# Reshaping an antibody interface with glyoxalase

A glutamate sits on a strand of the target, glyoxalase, a charged side chain in the company of aromatic rings. Around it lies the site addressed by an antibody Fv, made of a heavy (VH) and a light (VL) variable domain. All structures and binding effects here are computed, not measured in a laboratory.

Target sequence: MPRPSHFEMPVDDPARAESFYRDVFGWTVQSFDGAPSYYGMVTTGPDSEPGINGGFFKRSADSVTSVTVSVESIEETLEKITAAGGSVVLGKSPIPSMGWFATCKDTEGNTFGLFTEDTAAG

Starting Fv: VH: QVQLVESGGGVVQPGRSLRLSCAASGFTFKKYPMHWVRQAPGKGLEWVAVIEAGTGKTYSVDSVKGRFTISRDNSKNTLFLQMNSLRAEDTAVYYCAKTWKMGRQRYVIDVWGQGTTVTVSS VL: QSVLTQPPSVSAAPGQKVTISCSGSSSNIGIYGASWYQQLPGTAPKLLIYDNNVRASGIPDRFSGSKSGTSTTLGITGLQTGDEADYYCGTVDNSLGTAVFGGGTKLTVL

Co-folded model of the target and the binder:
Amino acid sequence: MPRPSHFEMPVDDPARAESFYRDVFGWTVQSFDGAPSYYGMVTTGPDSEPGINGGFFKRSADSVTSVTVSVESIEETLEKITAAGGSVVLGKSPIPSMGWFATCKDTEGNTFGLFTEDTAAG
Amino acid sequence: QVQLVESGGGVVQPGRSLRLSCAASGFTFKKYPMHWVRQAPGKGLEWVAVIEAGTGKTYSVDSVKGRFTISRDNSKNTLFLQMNSLRAEDTAVYYCAKTWKMGRQRYVIDVWGQGTTVTVSS
Amino acid sequence: QSVLTQPPSVSAAPGQKVTISCSGSSSNIGIYGASWYQQLPGTAPKLLIYDNNVRASGIPDRFSGSKSGTSTTLGITGLQTGDEADYYCGTVDNSLGTAVFGGGTKLTVL
Repeated sequence: MPRPSHFEMPVDDPARAESFYRDVFGWTVQSFDGAPSYYGMVTTGPDSEPGINGGFFKRSADSVTSVTVSVESIEETLEKITAAGGSVVLGKSPIPSMGWFATCKDTEGNTFGLFTEDTAAG
Repeated sequence: QVQLVESGGGVVQPGRSLRLSCAASGFTFKKYPMHWVRQAPGKGLEWVAVIEAGTGKTYSVDSVKGRFTISRDNSKNTLFLQMNSLRAEDTAVYYCAKTWKMGRQRYVIDVWGQGTTVTVSS
Repeated sequence: QSVLTQPPSVSAAPGQKVTISCSGSSSNIGIYGASWYQQLPGTAPKLLIYDNNVRASGIPDRFSGSKSGTSTTLGITGLQTGDEADYYCGTVDNSLGTAVFGGGTKLTVL
């Protein structure tokens, strides 16, 4: 069953945000990037406990915190979303070597993501 | 720190071939799509080609299709551009460039090399 | 004949503000947003702004970006003679990974 498996959270100052969540909840953050751009891989707890991990990204004008739902097929899910009155903000695109991602809005205007793991994604 | 270093440029006659190389360091090369972008003397930037990280699929600008081939060797962290049937209009500085995308962030070309010069002249 | 349209040049005095526009379409900037690059004379392009308004690491806050519909704007305040450069907008198709750039804008600081 498709469930939220990830969250994406905008930050203005990565070091400040990383410290806040580390000090308050013990989260750890690992950056996976070249110098000019930022993404923080957030681990909120051990895989043996209930919960989800997430990511920090630098805030842009439209940025909101969102959940990402793991799905078997992005194309099939996008069709269901559109038929149910939602919309596609950014269609299926690869996160290279990790999988496929899309950004959608529900009928309430909330933004959420879709992800399908695929190490062959280009 | 991310670094891209191009080599292989030179002066060649029309109809000849050159092979450009780009040595990459400071990031997990195989995870990122890579580009060639060129700039003719006194002109703007022109995107030439991209190679995907996972699938290795390639796309190129129409003016070079059938003549230029982008490729990569992930074991050597090296990007290549094979340029055949060179024409005077291919004279340019050729830049190697890296794509960034994680999570819900949009694709961006985030790091550029310093370029290598190709001059096609009789 | 750039897919993205920029003015060919702009100028202003040191200490002043300048903006550089970039017009795209609903099929590129409208969906994928924009980035901005600085190319100092004789050097490679350098990323200034990505995801419309996010400054790259190490870029001072006098550089800013914005997007309105299918257009994007680079703003530079407190102009310095070292800002004299060519500026390009760009966008990447997130489905194919292909890119397009504007024709470039030459900034002169008088």

Numbering runs sequentially along each chain rather than by an antibody scheme. Binder residues carry VH or VL, and residues without a prefix belong to the target. Each design is built on and compared with the template, the best design so far.

## 1. VH W100F and VH G103F

Both swaps fall in CDR-H3, where VH W100 rests against F32, D33, S37 and Y39, and VH G103 grazes E8, Y39, I95 and F101. Should the binder carry both, its predicted affinity will fall steeply, so the template stays. No reliable pose emerges. A smaller ring might lose coverage and a ring replacing glycine might crowd the site, but the pair cannot separate these effects.

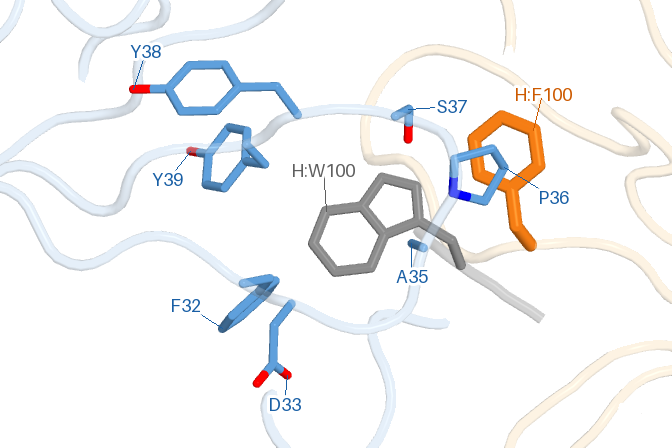
VH W100F beside F32, D33, S37 and Y39, with the old side chain gray, the new one orange and target residues blue. These views use one predicted model apiece and draw its polar contacts as dashes; the text goes by what most predictions agree on, which may be fewer bonds.

## 2. VL V54L

VL V54, in CDR-L2, lies against K58 and S60. Engineered into the template, VL V54L greatly loosens modelled binding and is dropped. The complex is too uncertain to yield contacts. Leucine is longer than valine and branches farther from the backbone, so shape may matter more here than hydrophobicity.

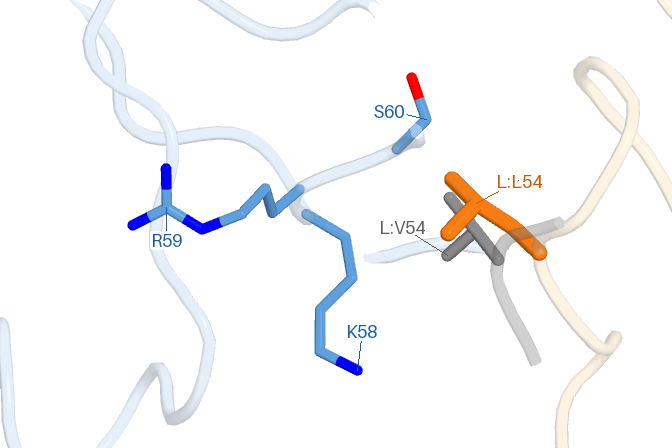
VL V54L with K58, R59 and S60.

## 3. VH Y107F

VH Y107, in CDR-H3, leans on P94 and P96 and hydrogen-bonds to the P94 backbone. The VH Y107F variant is expected to bind far less tightly than the template and is discarded. Its placement is unresolved, but the swap removes only a hydroxyl, which suggests that the backbone hydrogen bond is an important anchor.

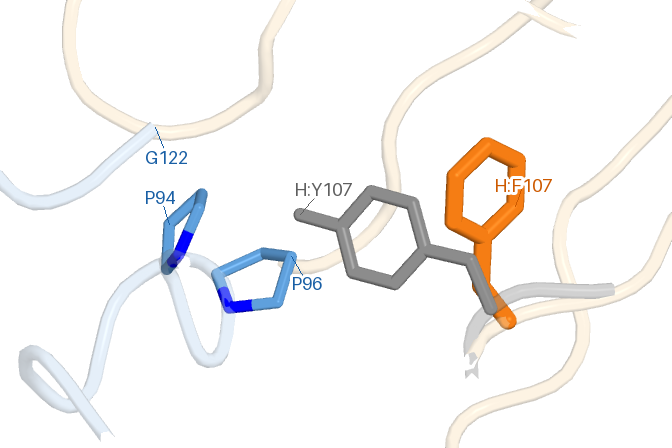
VH Y107F, laid onto the earlier design's pose, near P94, P96 and G122.

## 4. VH E52K and VH M102G

VH E52, in CDR-H2, touches G122, while VH M102, in CDR-H3, nestles among Y39, I95 and M98. As a result of the two swaps, computed affinity decreases sharply, and neither is kept. There is no dependable structure to inspect. Stripping methionine from a hydrophobic patch is a plausible cost, though the charge reversal could also contribute.

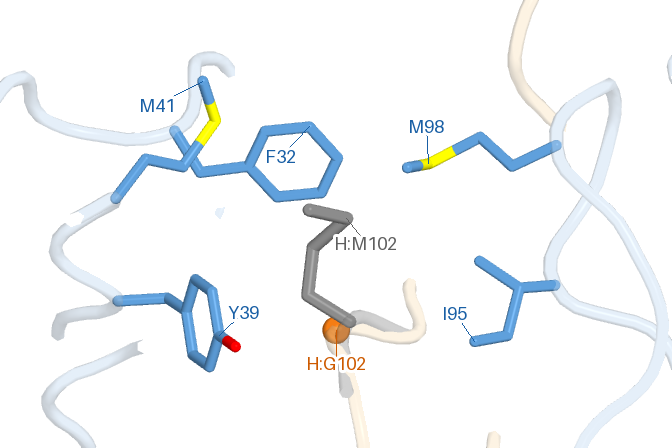
VH M102G among F32, Y39, I95 and M98.

## 5. VH G103F

This design isolates the swap at VH G103, which only brushes E8, Y39, I95 and F101. Should the binder carry phenylalanine here, its predicted affinity will drop far below that of the template, which stands. No trustworthy pose results. The loop probably needs glycine's small size or backbone freedom. Since this swap alone could explain design 1, the effect of VH W100F remains unknown.

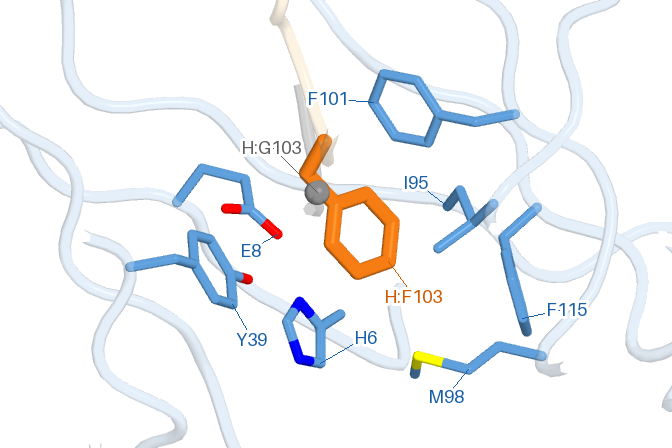
VH G103F amid E8, Y39, I95 and F101.

## 6. VH K31M

VH K31, in CDR-H1, makes only glancing contact with P96 and S97. Engineered into the template, VH K31M roughly preserves predicted binding. Methionine settles against S97, but this peripheral contact seems to add little, and the swap is not adopted.

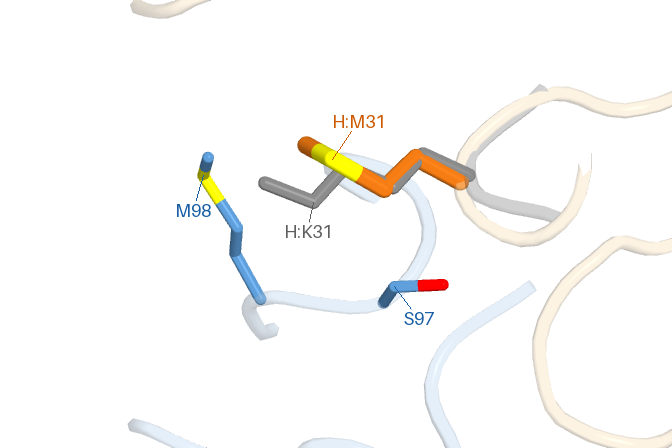
VH K31M next to S97 and M98.

## 7. VH K101R and VL N53D

VH K101, in CDR-H3, lies along P94 and I95. VL N53, in CDR-L2, touches S60 and A61 and hydrogen-bonds to the A61 backbone. The double variant is predicted to bind more tightly than the template, and replaces it.

Arginine keeps the I95 contact and adds hydrogen bonds to S93 and the P94 backbone. Aspartate retains the S60 contact and the bond to A61. Arginine's broad guanidinium group can donate to several acceptors at once, making it a plausible source of the gain, although neither swap is tested alone.

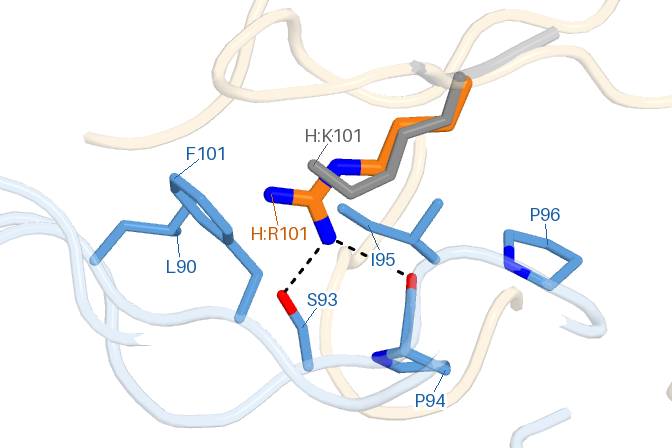
VH K101R along S93, P94 and I95.

## 8. VH R101S and VH R104K

VH R101 engages S93, P94 and I95. In the same loop, VH R104 lies against E8, F57 and F101, bonds to E8 through its own backbone, and bonds to the V64 backbone. As a result of replacing both arginines, modelled affinity decreases, and the template is retained.

Serine hardly reaches P94, I95 and P96, and lysine only skims S66, T103 and T111. VH Y107 also loses its bond to P94 and its contact with P96. New contacts with G34 apparently cannot offset these losses, for which either swap may be responsible.

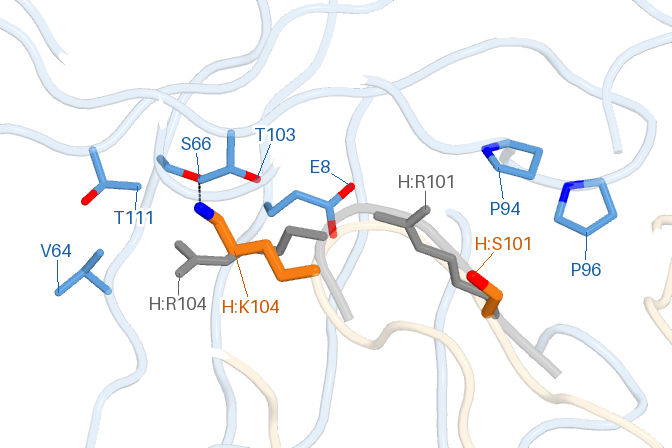
VH R104K and VH R101S with E8, V64, S66, P94 and P96.

## 9. VH G103D and VL S57Y

VH G103 sits lightly against E8 and its hydrophobic neighbors. VL S57, in CDR-L2, hydrogen-bonds to the backbone of P36 and S37. Should the binder carry both swaps, its computed affinity will fall a long way, so both are left behind.

The pose shifts. Tyrosine covers G34, P36 and S37, but aspartate finds no stable partner. VH R104 gains a salt bridge with E8, while VH R101 loses its bonds to S93 and P94. Together with design 5, this suggests that VH position 103 accommodates side chains poorly, though the tyrosine may share the blame.

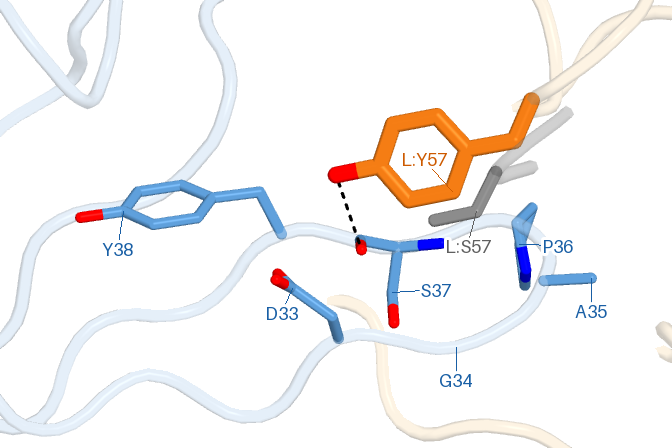
VL S57Y beside G34, P36 and S37.

## 10. VL V54I and VL S57D

VL V54 contacts K58 and S60, and VL S57 bonds to the backbone at P36 and S37. Engineered into the template, these swaps leave predicted binding about the same and are not carried forward.

Isoleucine keeps valine's partners, aspartate keeps the backbone-to-backbone bond with P36, and VH T28 and VH Y32 gain bonds to D33. Isoleucine, like valine, branches at the beta carbon, which may explain why it is tolerated where leucine is not.

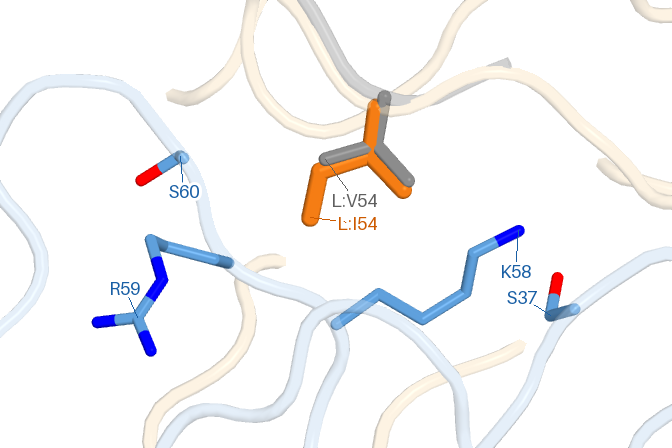
VL V54I near K58, R59 and S60.

## 11. VH K31I and VH E52W

In the current template, VH K31 rests on S97 and VH E52 on G122, the last residue of the target chain. The variant with both swaps is expected to bind more tightly, and becomes the template.

Isoleucine stays on S97, while tryptophan spans P94 and G122. VH G54 and VH T55 gain backbone-to-backbone bonds with G122. Aromatic rings pair well with proline, and removing a negative charge may ease the approach to the chain's end. The share owed to each swap is unresolved.

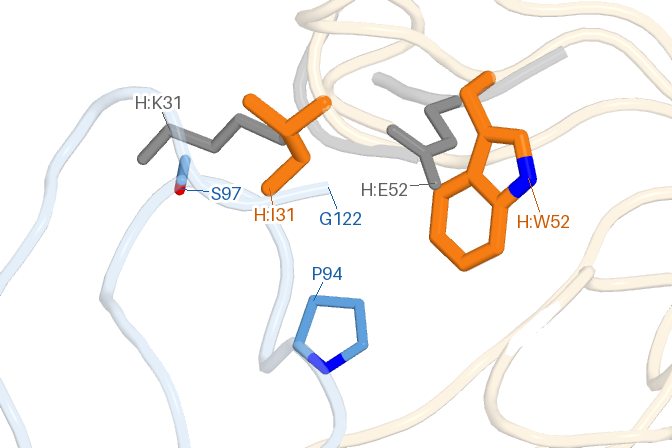
VH E52W and VH K31I with P94, S97 and G122.

## 12. VL Y50L and VL N94L

The framework residue VL Y50 touches S37 and bonds to the Y38 backbone. VL N94, in CDR-L3, grazes L90, S93 and P94. With both swapped for leucine, computed affinity roughly holds, and the template is unchanged.

VL L50 keeps the S37 contact without the hydrogen bond, VL L94 meets L90, and VH Q105 leaves F57. Small gains and losses may cancel.

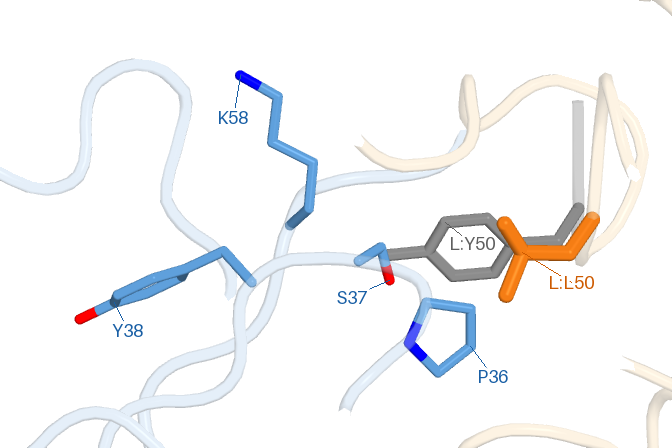
VL Y50L beside P36, S37 and Y38.

## 13. VH R104S

VH R104 now stretches across E8, F57 and F101, bonding to S66 and the V64 backbone. Should the binder carry serine instead, its predicted affinity will rise, making this design the template.

Serine hydrogen-bonds to E8 through both its side chain and its backbone, and still touches F101. A short hydroxyl may satisfy the glutamate without the cost of confining a long, charged chain. That reading also fits design 8, where lysine keeps length and charge but makes little contact.

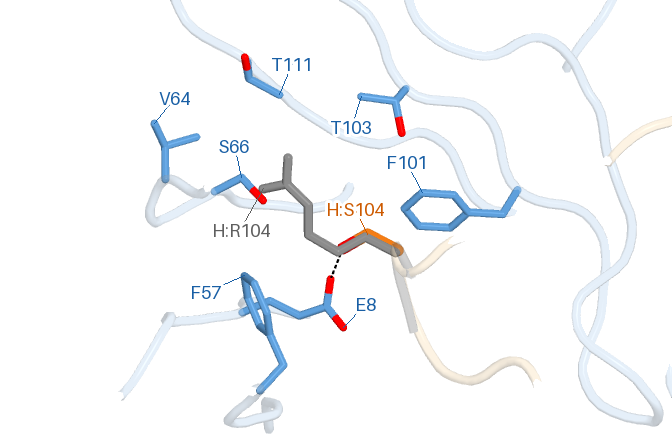
VH R104S with E8, F57, V64, S66 and F101.

## 14. VH R101V and VL R55Y

VH R101 bonds to S93 and the P94 backbone and lies on I95. VL R55, in CDR-L2, bonds to S37 through its backbone. Engineered into the template, the two swaps loosen modelled binding and are set aside.

Valine touches only P96, and tyrosine scarcely meets S37. Some packing is gained elsewhere, but VH I31 leaves S97 and VH Y107 leaves P96. Lost hydrogen bonds at either swapped position could account for the decline.

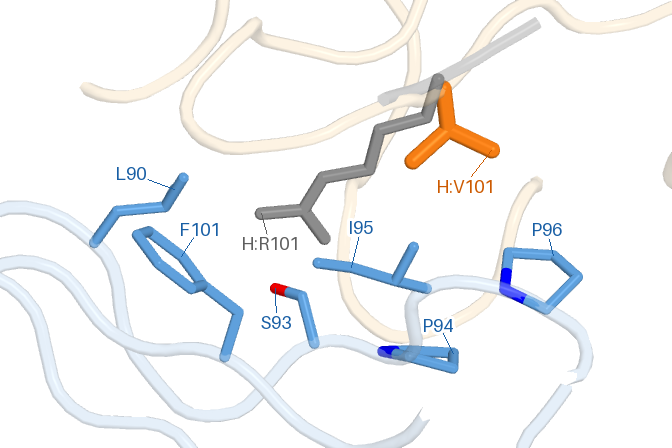
VH R101V near S93, P94, I95 and P96.

## 15. VH R101W and VL D53I

VH R101 holds the stretch from S93 to I95, while VL D53 touches S60 and bonds to the A61 backbone. This variant is predicted to bind much less tightly than the template, which remains.

Tryptophan lies on I95 and P96, and isoleucine on S60 and A61, but neither makes a hydrogen bond. VH G54 also loses its bond to G122. Despite new bonds to D33 elsewhere, hydrophobic bulk seems a poor substitute for these directed polar contacts.

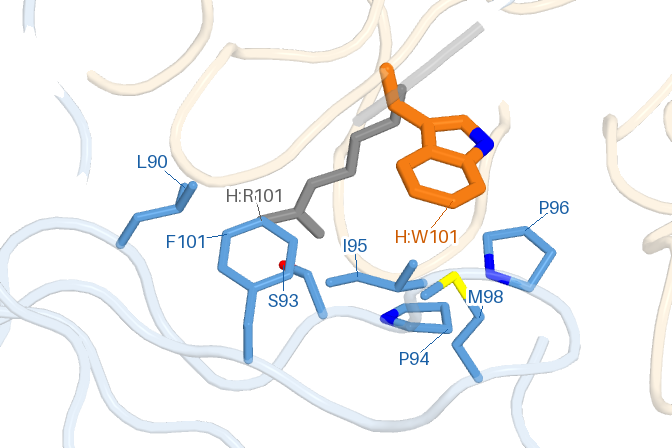
VH R101W with S93, P94, I95 and P96.

## 16. VH R101Y and VH M102I

These neighbors meet different surfaces: VH R101 contacts S93, P94 and I95, and VH M102 contacts F32, Y39 and M98. As a result of the paired swaps, predicted affinity decreases greatly, and both are rejected.

Tyrosine rests on I95 and P96 without arginine's bonds, and isoleucine makes no lasting contact. VH S104 also loses its bonds to E8, which suggests that the disturbance spreads along the loop.

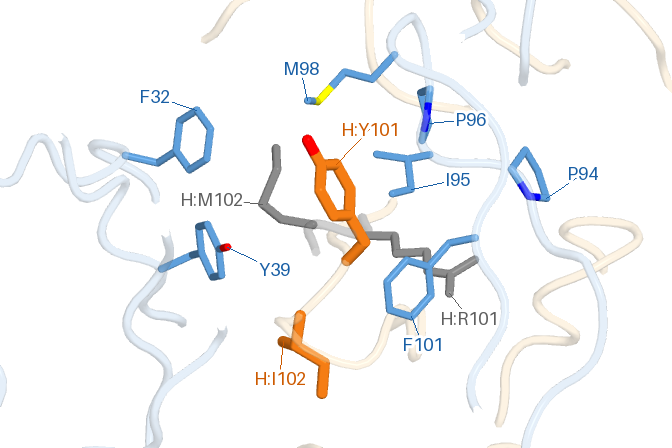
VH R101Y and VH M102I among F32, Y39, I95, P96 and M98.

## 17. VL V54Y and VL S95E

VL V54 sits against K58 and S60, and VL S95, in CDR-L3, just brushes K92 and S93. Should the binder carry both swaps, its modelled affinity will fall, so the template stands.

Tyrosine keeps S60 but trades K58 for F57, and VL S57 loses its bond to the S37 backbone. Glutamate stays at the margin, with no salt bridge to K92. The ring may displace CDR-L2, consistent with a preference for compact, beta-branched residues here, although its effect is not isolated.

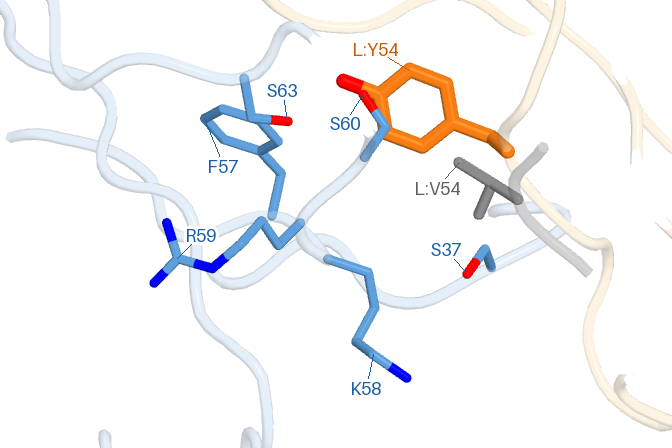
VL V54Y beside F57, K58 and S60.

## What this target favors

The best design overall is design 13, which carries VH K31I, VH E52W, VH K101R, VH R104S and VL N53D. It is predicted to bind far more tightly than the starting Fv, and its interface is modelled with confidence.

Final Fv: VH: QVQLVESGGGVVQPGRSLRLSCAASGFTFKIYPMHWVRQAPGKGLEWVAVIWAGTGKTYSVDSVKGRFTISRDNSKNTLFLQMNSLRAEDTAVYYCAKTWRMGSQRYVIDVWGQGTTVTVSS VL: QSVLTQPPSVSAAPGQKVTISCSGSSSNIGIYGASWYQQLPGTAPKLLIYDNDVRASGIPDRFSGSKSGTSTTLGITGLQTGDEADYYCGTVDNSLGTAVFGGGTKLTVL

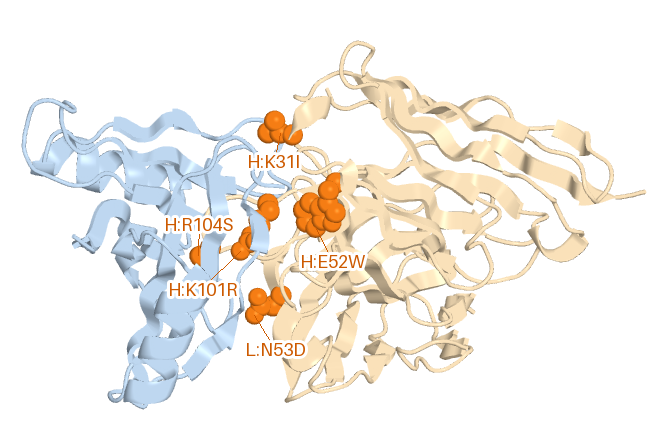
The whole final complex, with the target pale blue, the binder pale orange and the side chains that differ from the start as orange spheres.

The predictions favor an interface carried by CDR-H3, with precisely placed hydrogen bonds. VH R101 engages S93 and the P94 backbone, the hydroxyl of VH Y107 also bonds to that backbone, and the small, polar VH S104 pairs with E8. VH W100 and VH M102 cover F32 and Y39, though their separate contributions are untested, and VH position 103 appears best left as glycine.

Around this core, the predictions favor VH W52 across P94 and G122, together with VH I31 on S97. In CDR-L2, they favor a polar residue at VL position 53 that can bond to the A61 backbone, and a beta-branched one at VL position 54 against K58 and S60.

They disfavor adding bulk at VH G103, removing the VH Y107 hydroxyl, and placing leucine, or probably tyrosine, at VL position 54. Every design that replaces VH R101 or VH M102 also loses predicted affinity, always alongside a second swap. On this surface, extra packing appears worthwhile mainly when the central hydrogen bonds survive it.